How does a small helical protein hold on to a surface where oily side chains lie among polar groups, backbone amides and proline-rich loops? It has to cover the oily parts without stranding polar atoms away from water. That is the problem posed by our target, hydroxymyristoyl-ACP dehydratase from Gammaproteobacteria.

Here is the target sequence: MTVTNNAASHRISDQHPALPGHFPNRPIVPAVVILSTLFNELADKYPNWQLCGIKKLKLLLPLQANQAFTVSFDDIKNNGLRFKCWIEDPTPMPIEAATPSTLMAEGHLKLKPARV

And here is our starting design, a 78-residue minibinder: DDERIIETFRTDLRLARELLERFAPRNDRKVVKDFFYMTYYDFVKEYGNLSSNLREALSKVVDEEVELPPPAEFIIED

The two are predicted to dock like this:
Amino acid sequence: MTVTNNAASHRISDQHPALPGHFPNRPIVPAVVILSTLFNELADKYPNWQLCGIKKLKLLLPLQANQAFTVSFDDIKNNGLRFKCWIEDPTPMPIEAATPSTLMAEGHLKLKPARV
Amino acid sequence: DDERIIETFRTDLRLARELLERFAPRNDRKVVKDFFYMTYYDFVKEYGNLSSNLREALSKVVDEEVELPPPAEFIIED
């Protein structure tokens, strides 16, 4: 189903309603969709913390529809949380075992303890 | 086409606001503002060089969608 690696793999369907219009002649997944996935993972992994700021966000490479990506979080330190997003080249089958993961995005979030 | 880019940007800002309200309740306006500028920067990064007309239009959309409050030291109790 989903549990194969330490980090869950995600894909954005090419039918996602936010994709149209991004961008003429160069379709990509918009940053807001990637962040949606990130925030869902954040809420799932750190239910006792709540987002209260963004110190840094860099989008290094575009993500295409149906392209697999993963999110990794560092440890929470000083109410901050660094994250990275990694894209994987499409791997047709286990035949190509050495598929490189490439840094797609990175950033630094500010958190606060959740009151509820 | 600038109009399509602007429409797409506006849609992104609305989605970003919905996400922030789910994950950062209490209308944390500083977070909303940072998110909107990040989305603006995403468009700048993607195109490399925005035309001054397009950049100005995107900036106006940010202002309209955020309706920025006074700084955090504002005195309003509600």

Every structure and binding effect I describe is predicted by computation, and none has been measured in a laboratory. Each mutant is made from, and compared with, the best design so far, which I call the current lead.

We begin in the binder's first helix with Leu19→Trp. The leucine rests against target Ser36. This mutant comes out behind in the prediction. It cannot be placed reliably on the target, so I can only suggest that the indole is too bulky here.

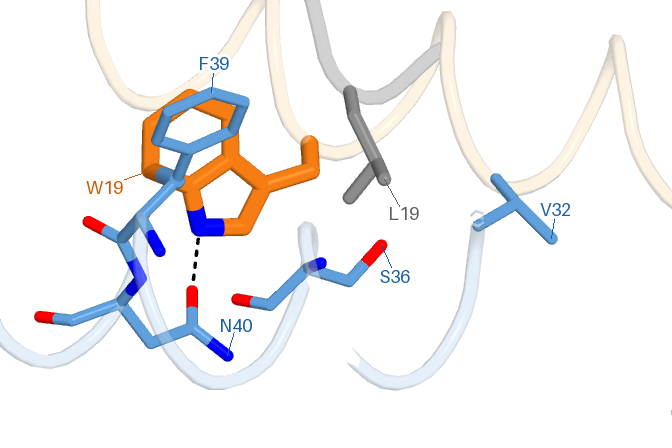
Leu19→Trp near target Val32, Ser36, Phe39 and Asn40, with the old side chain gray, the new one orange and target residues blue. Each close-up shows one of several predicted models, with close polar atoms joined by dashes; the text follows the consensus of the predictions, so the two can differ.

In the second helix, Phe35→Met replaces a ring that touches target Leu35, Phe39 and Ile54. Predicted binding is essentially unchanged, and we keep phenylalanine. Methionine reaches the same residues, although binder Met38 loses target Leu35. This patch apparently accepts a flexible hydrophobic chain as well as a ring.

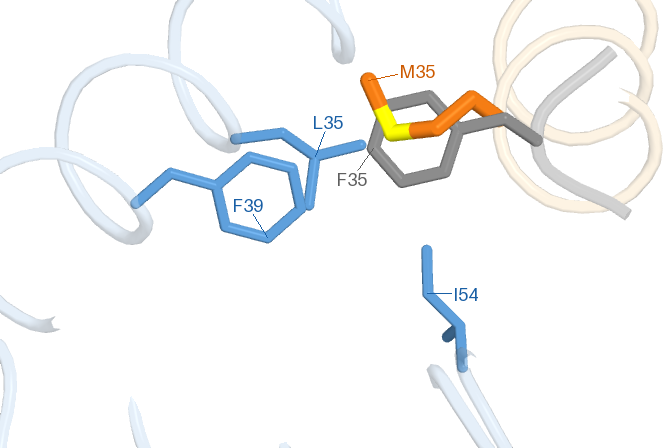
Phe35→Met beside target Leu35, Phe39 and Ile54.

Thr8→His changes a first-helix residue lying against target Gly21 and His22. The predicted effect is neutral, so threonine stays. Histidine touches target Gly21 and Pro24, and binder Leu15 and Ala16 gain contacts, while binder Asp12 loses its hydrogen bond to target His22. These changes may cancel out.

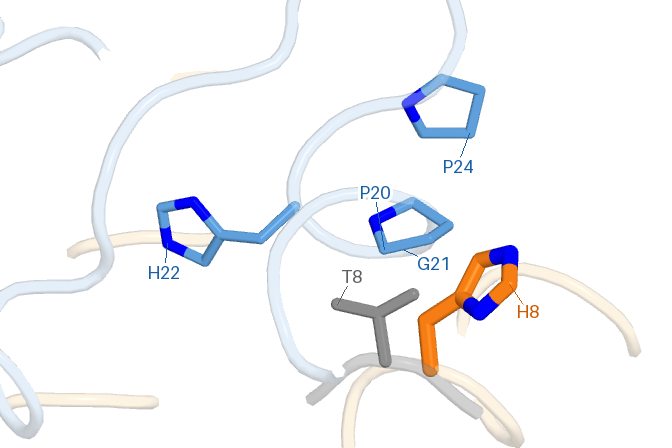
Thr8→His with target Pro20, Gly21, His22 and Pro24.

One turn along, we have Asp12→Ser. The aspartate presses against target His22 and hydrogen-bonds to it. This mutant is expected to be a much stronger binder, and it becomes the current lead. Serine itself only grazes target Ala18, Pro30 and Val32, and binder Phe43 loses target Phe23. But binder Asp1, Arg4 and Ile5 now reach target Pro24, Pro20 and Gly21, respectively. My inference is that a small, neutral residue lets the helix settle against this loop. A hydrogen bond does not always repay the cost of taking a charge out of water.

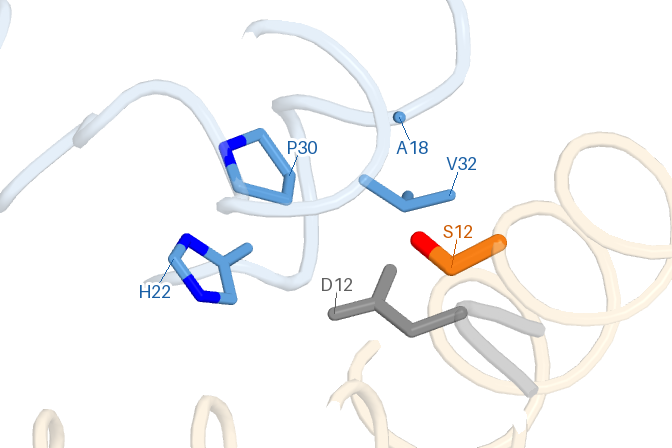
Asp12→Ser among target Ala18, His22, Pro30 and Val32.

With Ser12 in place, we return to Thr8→His. The threonine now touches target Ala18 and Gly21 and hydrogen-bonds to the Gly21 backbone. The substitution is predicted to destabilize the complex severely. Histidine retains only its packing against Gly21, the binder shifts, and its Asp1, Arg4 and Ile5 lose their new contacts. A once harmless substitution has become costly, probably because there is now a close fit to disturb.

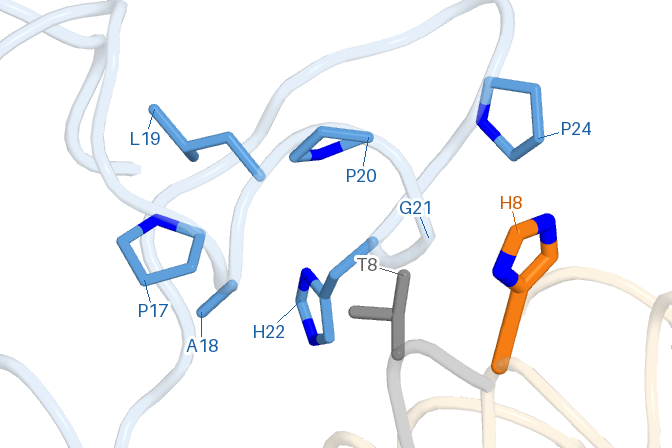
Thr8→His in the Ser12 design, along the target loop from Pro17 to Pro24.

Asp28→Ile takes us to the loop between the binder's helices, where aspartate just brushes target Cys52. The predicted effect is strongly negative. Isoleucine finds no lasting partner, binder Pro25 loses target Gln50 and Lys112, and binder Asp1 loses target Pro24. Perhaps the aspartate helps shape this loop, as aspartates near the start of a helix often do.

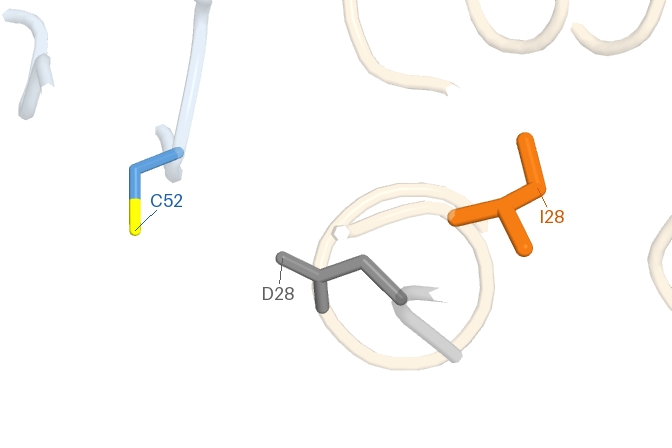
Asp28→Ile near target Cys52.

Val31→Leu lengthens a second-helix side chain that sits against target Cys52. The prediction puts this mutant level with the current lead, which we retain. Leucine additionally reaches target Leu51 and Gly53, so there seems to be room for it, but the wider contact brings no clear benefit.

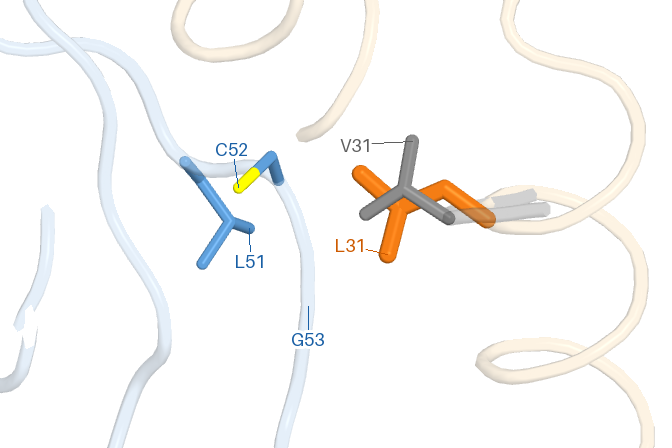
Val31→Leu beside target Leu51, Cys52 and Gly53.

Now consider Thr8→Asp, again replacing the threonine that touches target Ala18 and bonds to the Gly21 backbone. This mutant is expected to be a weaker binder. Aspartate touches Gly21 without the hydrogen bond, and binder Asp1, Arg4 and Ile5 again lose loop contacts. Together with histidine, this suggests that threonine helps seat the helix once Ser12 is present.

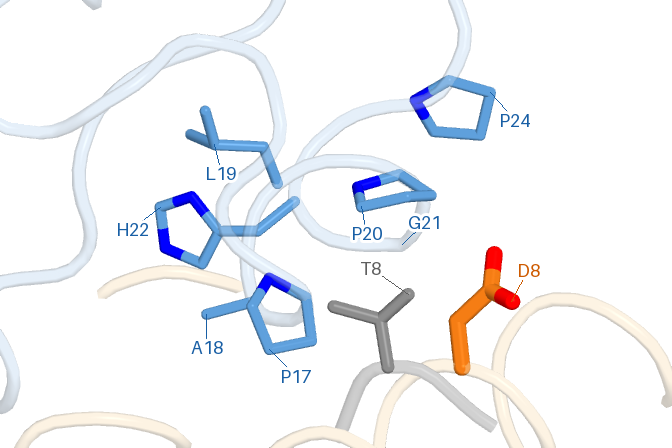
Thr8→Asp along the target loop from Pro17 to Pro24.

Ile76→Ser lies in the binder's tail, where isoleucine has no persistent contact with the target. The mutant falls behind in the prediction. Serine has no such contact either, while binder Leu15 and Phe23 actually gain target Val32 and Asn40. The contacts do not explain this result.

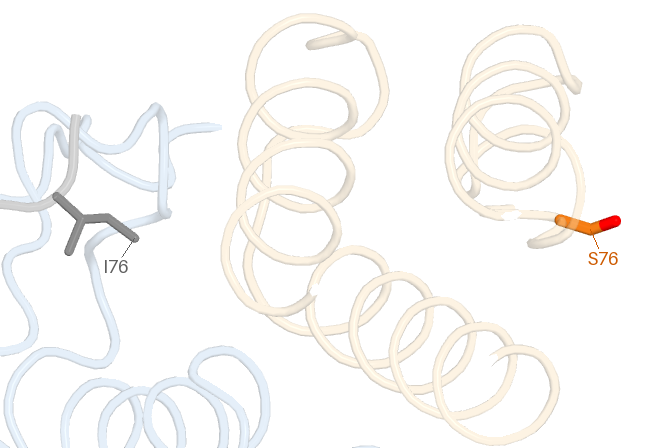
Ile76→Ser, with the old binder superimposed on the new pose.

Phe23→Tyr adds a hydroxyl at the end of the first helix. The phenylalanine lies against target Phe39 and Ala43, and its backbone hydrogen-bonds to that of target Leu51. Predicted stability is about the same, so phenylalanine remains. Tyrosine preserves these interactions and adds a hydrogen bond to target Asn40, which may simply replace bonds to water.

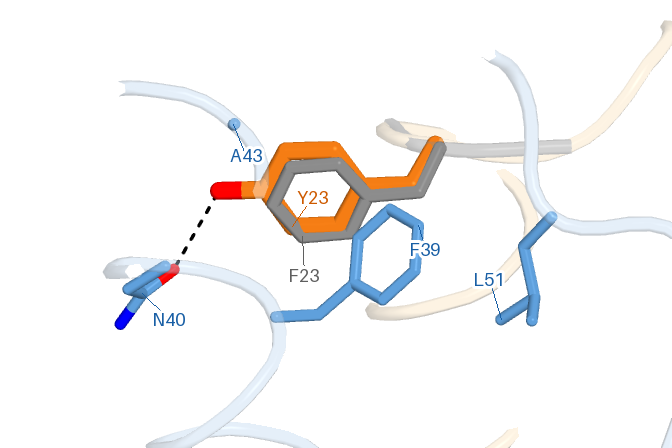
Phe23→Tyr with target Phe39, Asn40, Ala43 and Leu51.

Back in the tail, Glu77→Asp shortens a side chain in glancing contact with target Lys56 and Lys58. The mutant is neither ahead nor behind in the prediction, and is not carried forward. Aspartate holds no regular contact, suggesting that those lysines were contributing little.

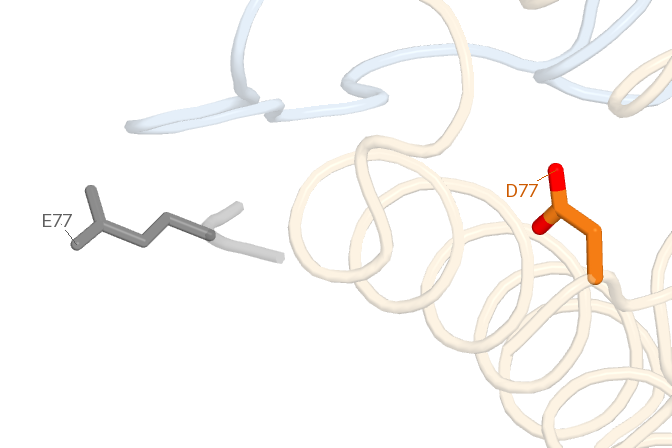
Glu77→Asp, with the old binder overlaid on the new pose.

Leu19→Gln revisits the first-helix leucine, which in the current lead touches target Ser36 and Phe39. This mutant comes out far behind in the prediction. Glutamine hydrogen-bonds to Ser36 and reaches target Val33, but gives up Phe39, and binder Asp1, Arg4 and Ile5 lose loop contacts. Recalling tryptophan, I infer that this position needs both hydrophobic character and moderate size.

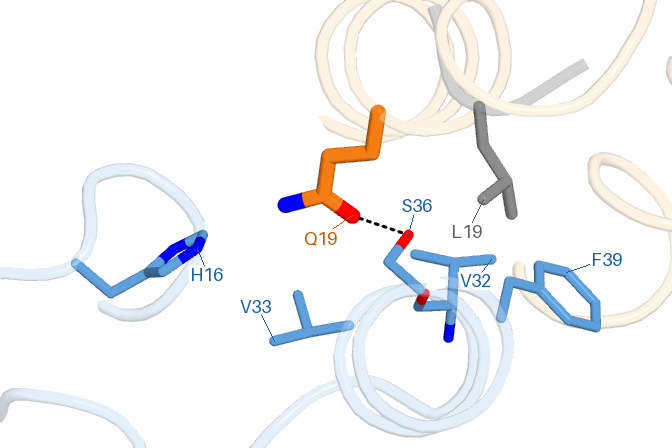
Leu19→Gln among target His16, Val32, Val33, Ser36 and Phe39.

In the second helix, Phe43→Tyr modifies a ring that leans on target His22. The substitution is predicted to destabilize the complex greatly. Tyrosine touches target Gly21, His22 and Phe23 and bonds to the Gly21 backbone. Farther away, however, binder Phe23 loses its backbone bond to target Leu51, and binder Pro25 loses target Gln50 and Lys112. Accommodating the hydroxyl may pull that distant region out of position.

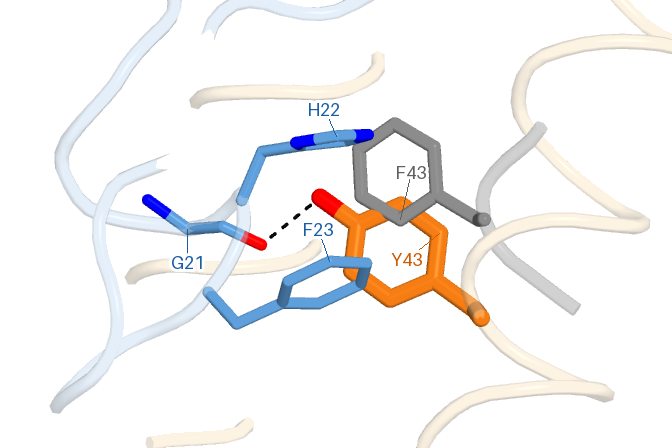
Phe43→Tyr beside target Gly21, His22 and Phe23.

Asp28→Phe puts a ring in the connecting loop, replacing the aspartate that skims target Cys52. The predicted effect is negative. Phenylalanine does not settle on the target, and although binder Ala24 gains target Leu51, binder Pro25 loses target Lys112. The penalty is smaller than with isoleucine, but both results fit a structural role for aspartate.

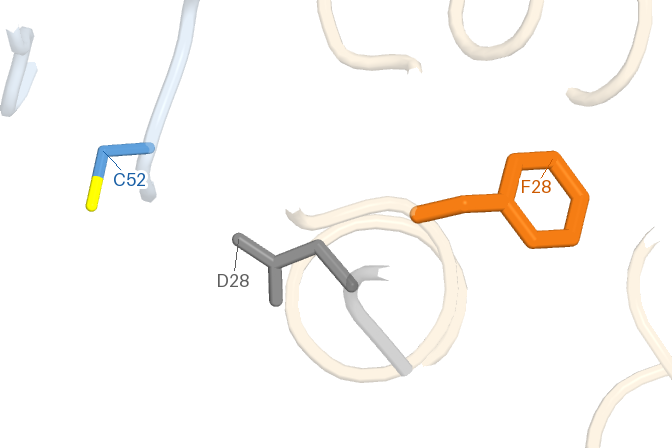
Asp28→Phe near target Cys52.

Just past the second helix, Lys45→Gly removes a side chain with no sustained target contact. This substitution is predicted to stabilize the complex, and it joins Ser12 in the current lead. Glycine has no regular partner either, but its neighbors rearrange. Binder Tyr47 reaches target Ile28 and Pro62, and binder Leu50 takes over from Glu46 against target Phe23. Glycine allows backbone angles that other residues resist, which plausibly lets this loop turn its hydrophobic groups toward the target.

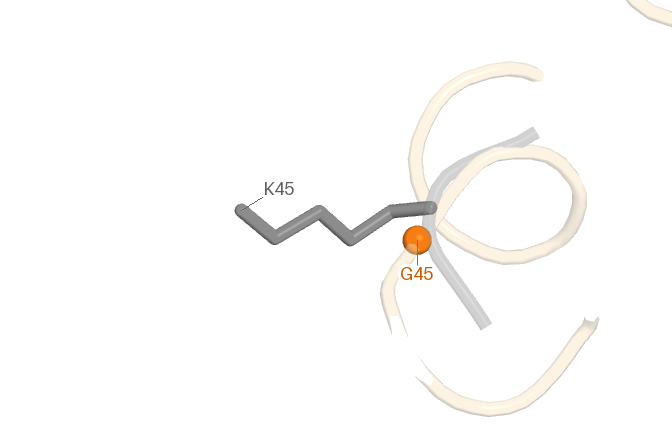
Lys45→Gly in close-up.

Asn27→Val changes a connecting-loop residue that has no consistent partner on the target. We get a mutant expected to be a much weaker binder. Valine does reach target Phe39 and Leu51, but the binder moves, and its Arg4 and Ile5 lose contacts around target Pro20 and Gly21. The new hydrophobic contact seems to come at the expense of the overall fit.

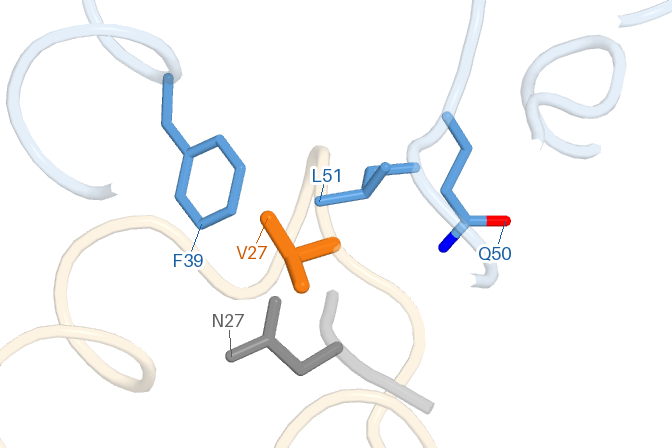
Asn27→Val near target Phe39, Gln50 and Leu51, with the old binder superimposed on the new pose.

Leu15→Glu introduces a charge in the first helix, where leucine lightly touches target His16, Ala18, Val32 and Val33. Predicted binding hardly changes, and we keep leucine. Glutamate grazes His16 and Val32, while binder Thr11 gains target Ala18. This position is probably exposed enough for the charge to stay hydrated.

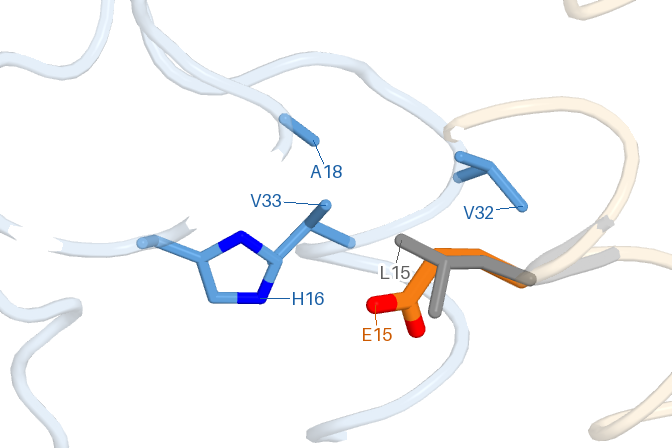
Leu15→Glu with target His16, Ala18, Val32 and Val33.

The best design overall therefore carries Asp12→Ser/Lys45→Gly. It comes out far ahead of the start in the prediction, with a confidently modelled interface.

Its sequence is: DDERIIETFRTSLRLARELLERFAPRNDRKVVKDFFYMTYYDFVGEYGNLSSNLREALSKVVDEEVELPPPAEFIIED

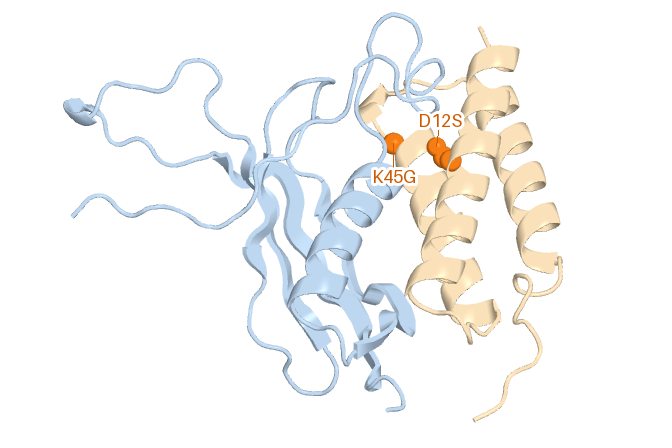
The final complex, with the target pale blue, the binder pale orange and the Asp12→Ser/Lys45→Gly changes shown as orange spheres.

So what does this target want from a binder? The predictions favor a hydrophobic center, with binder Leu19, Phe23 and Phe35 gathered around target Phe39, and binder Met38 against target Ala31, Val32, Leu35 and Leu57. Binder position 19 prefers leucine to a bulky or polar replacement, whereas 23 tolerates tyrosine, 35 methionine and nearby 31 leucine. Around this center, binder Arg22, Asp34 and Asp42 hydrogen-bond to target Asn40, the Ile54 backbone and His22, respectively, although no mutant tests them.

Along the target loop around Gly21, the predictions favor a small, neutral residue at binder position 12, threonine at 8 to bond with the backbone, and phenylalanine over tyrosine at 43. Beyond the second helix they favor glycine at 45, with binder Tyr47 and Leu50 covering target Ile28, Pro62 and Phe23.

They disfavor hydrophobic replacements at binder positions 27 and 28 and, for unclear reasons, serine at 76. Above all, they warn against gaining a local contact while loosening the binder's hold on the target's Gly21 loop or on its strand around Gln50 and Leu51.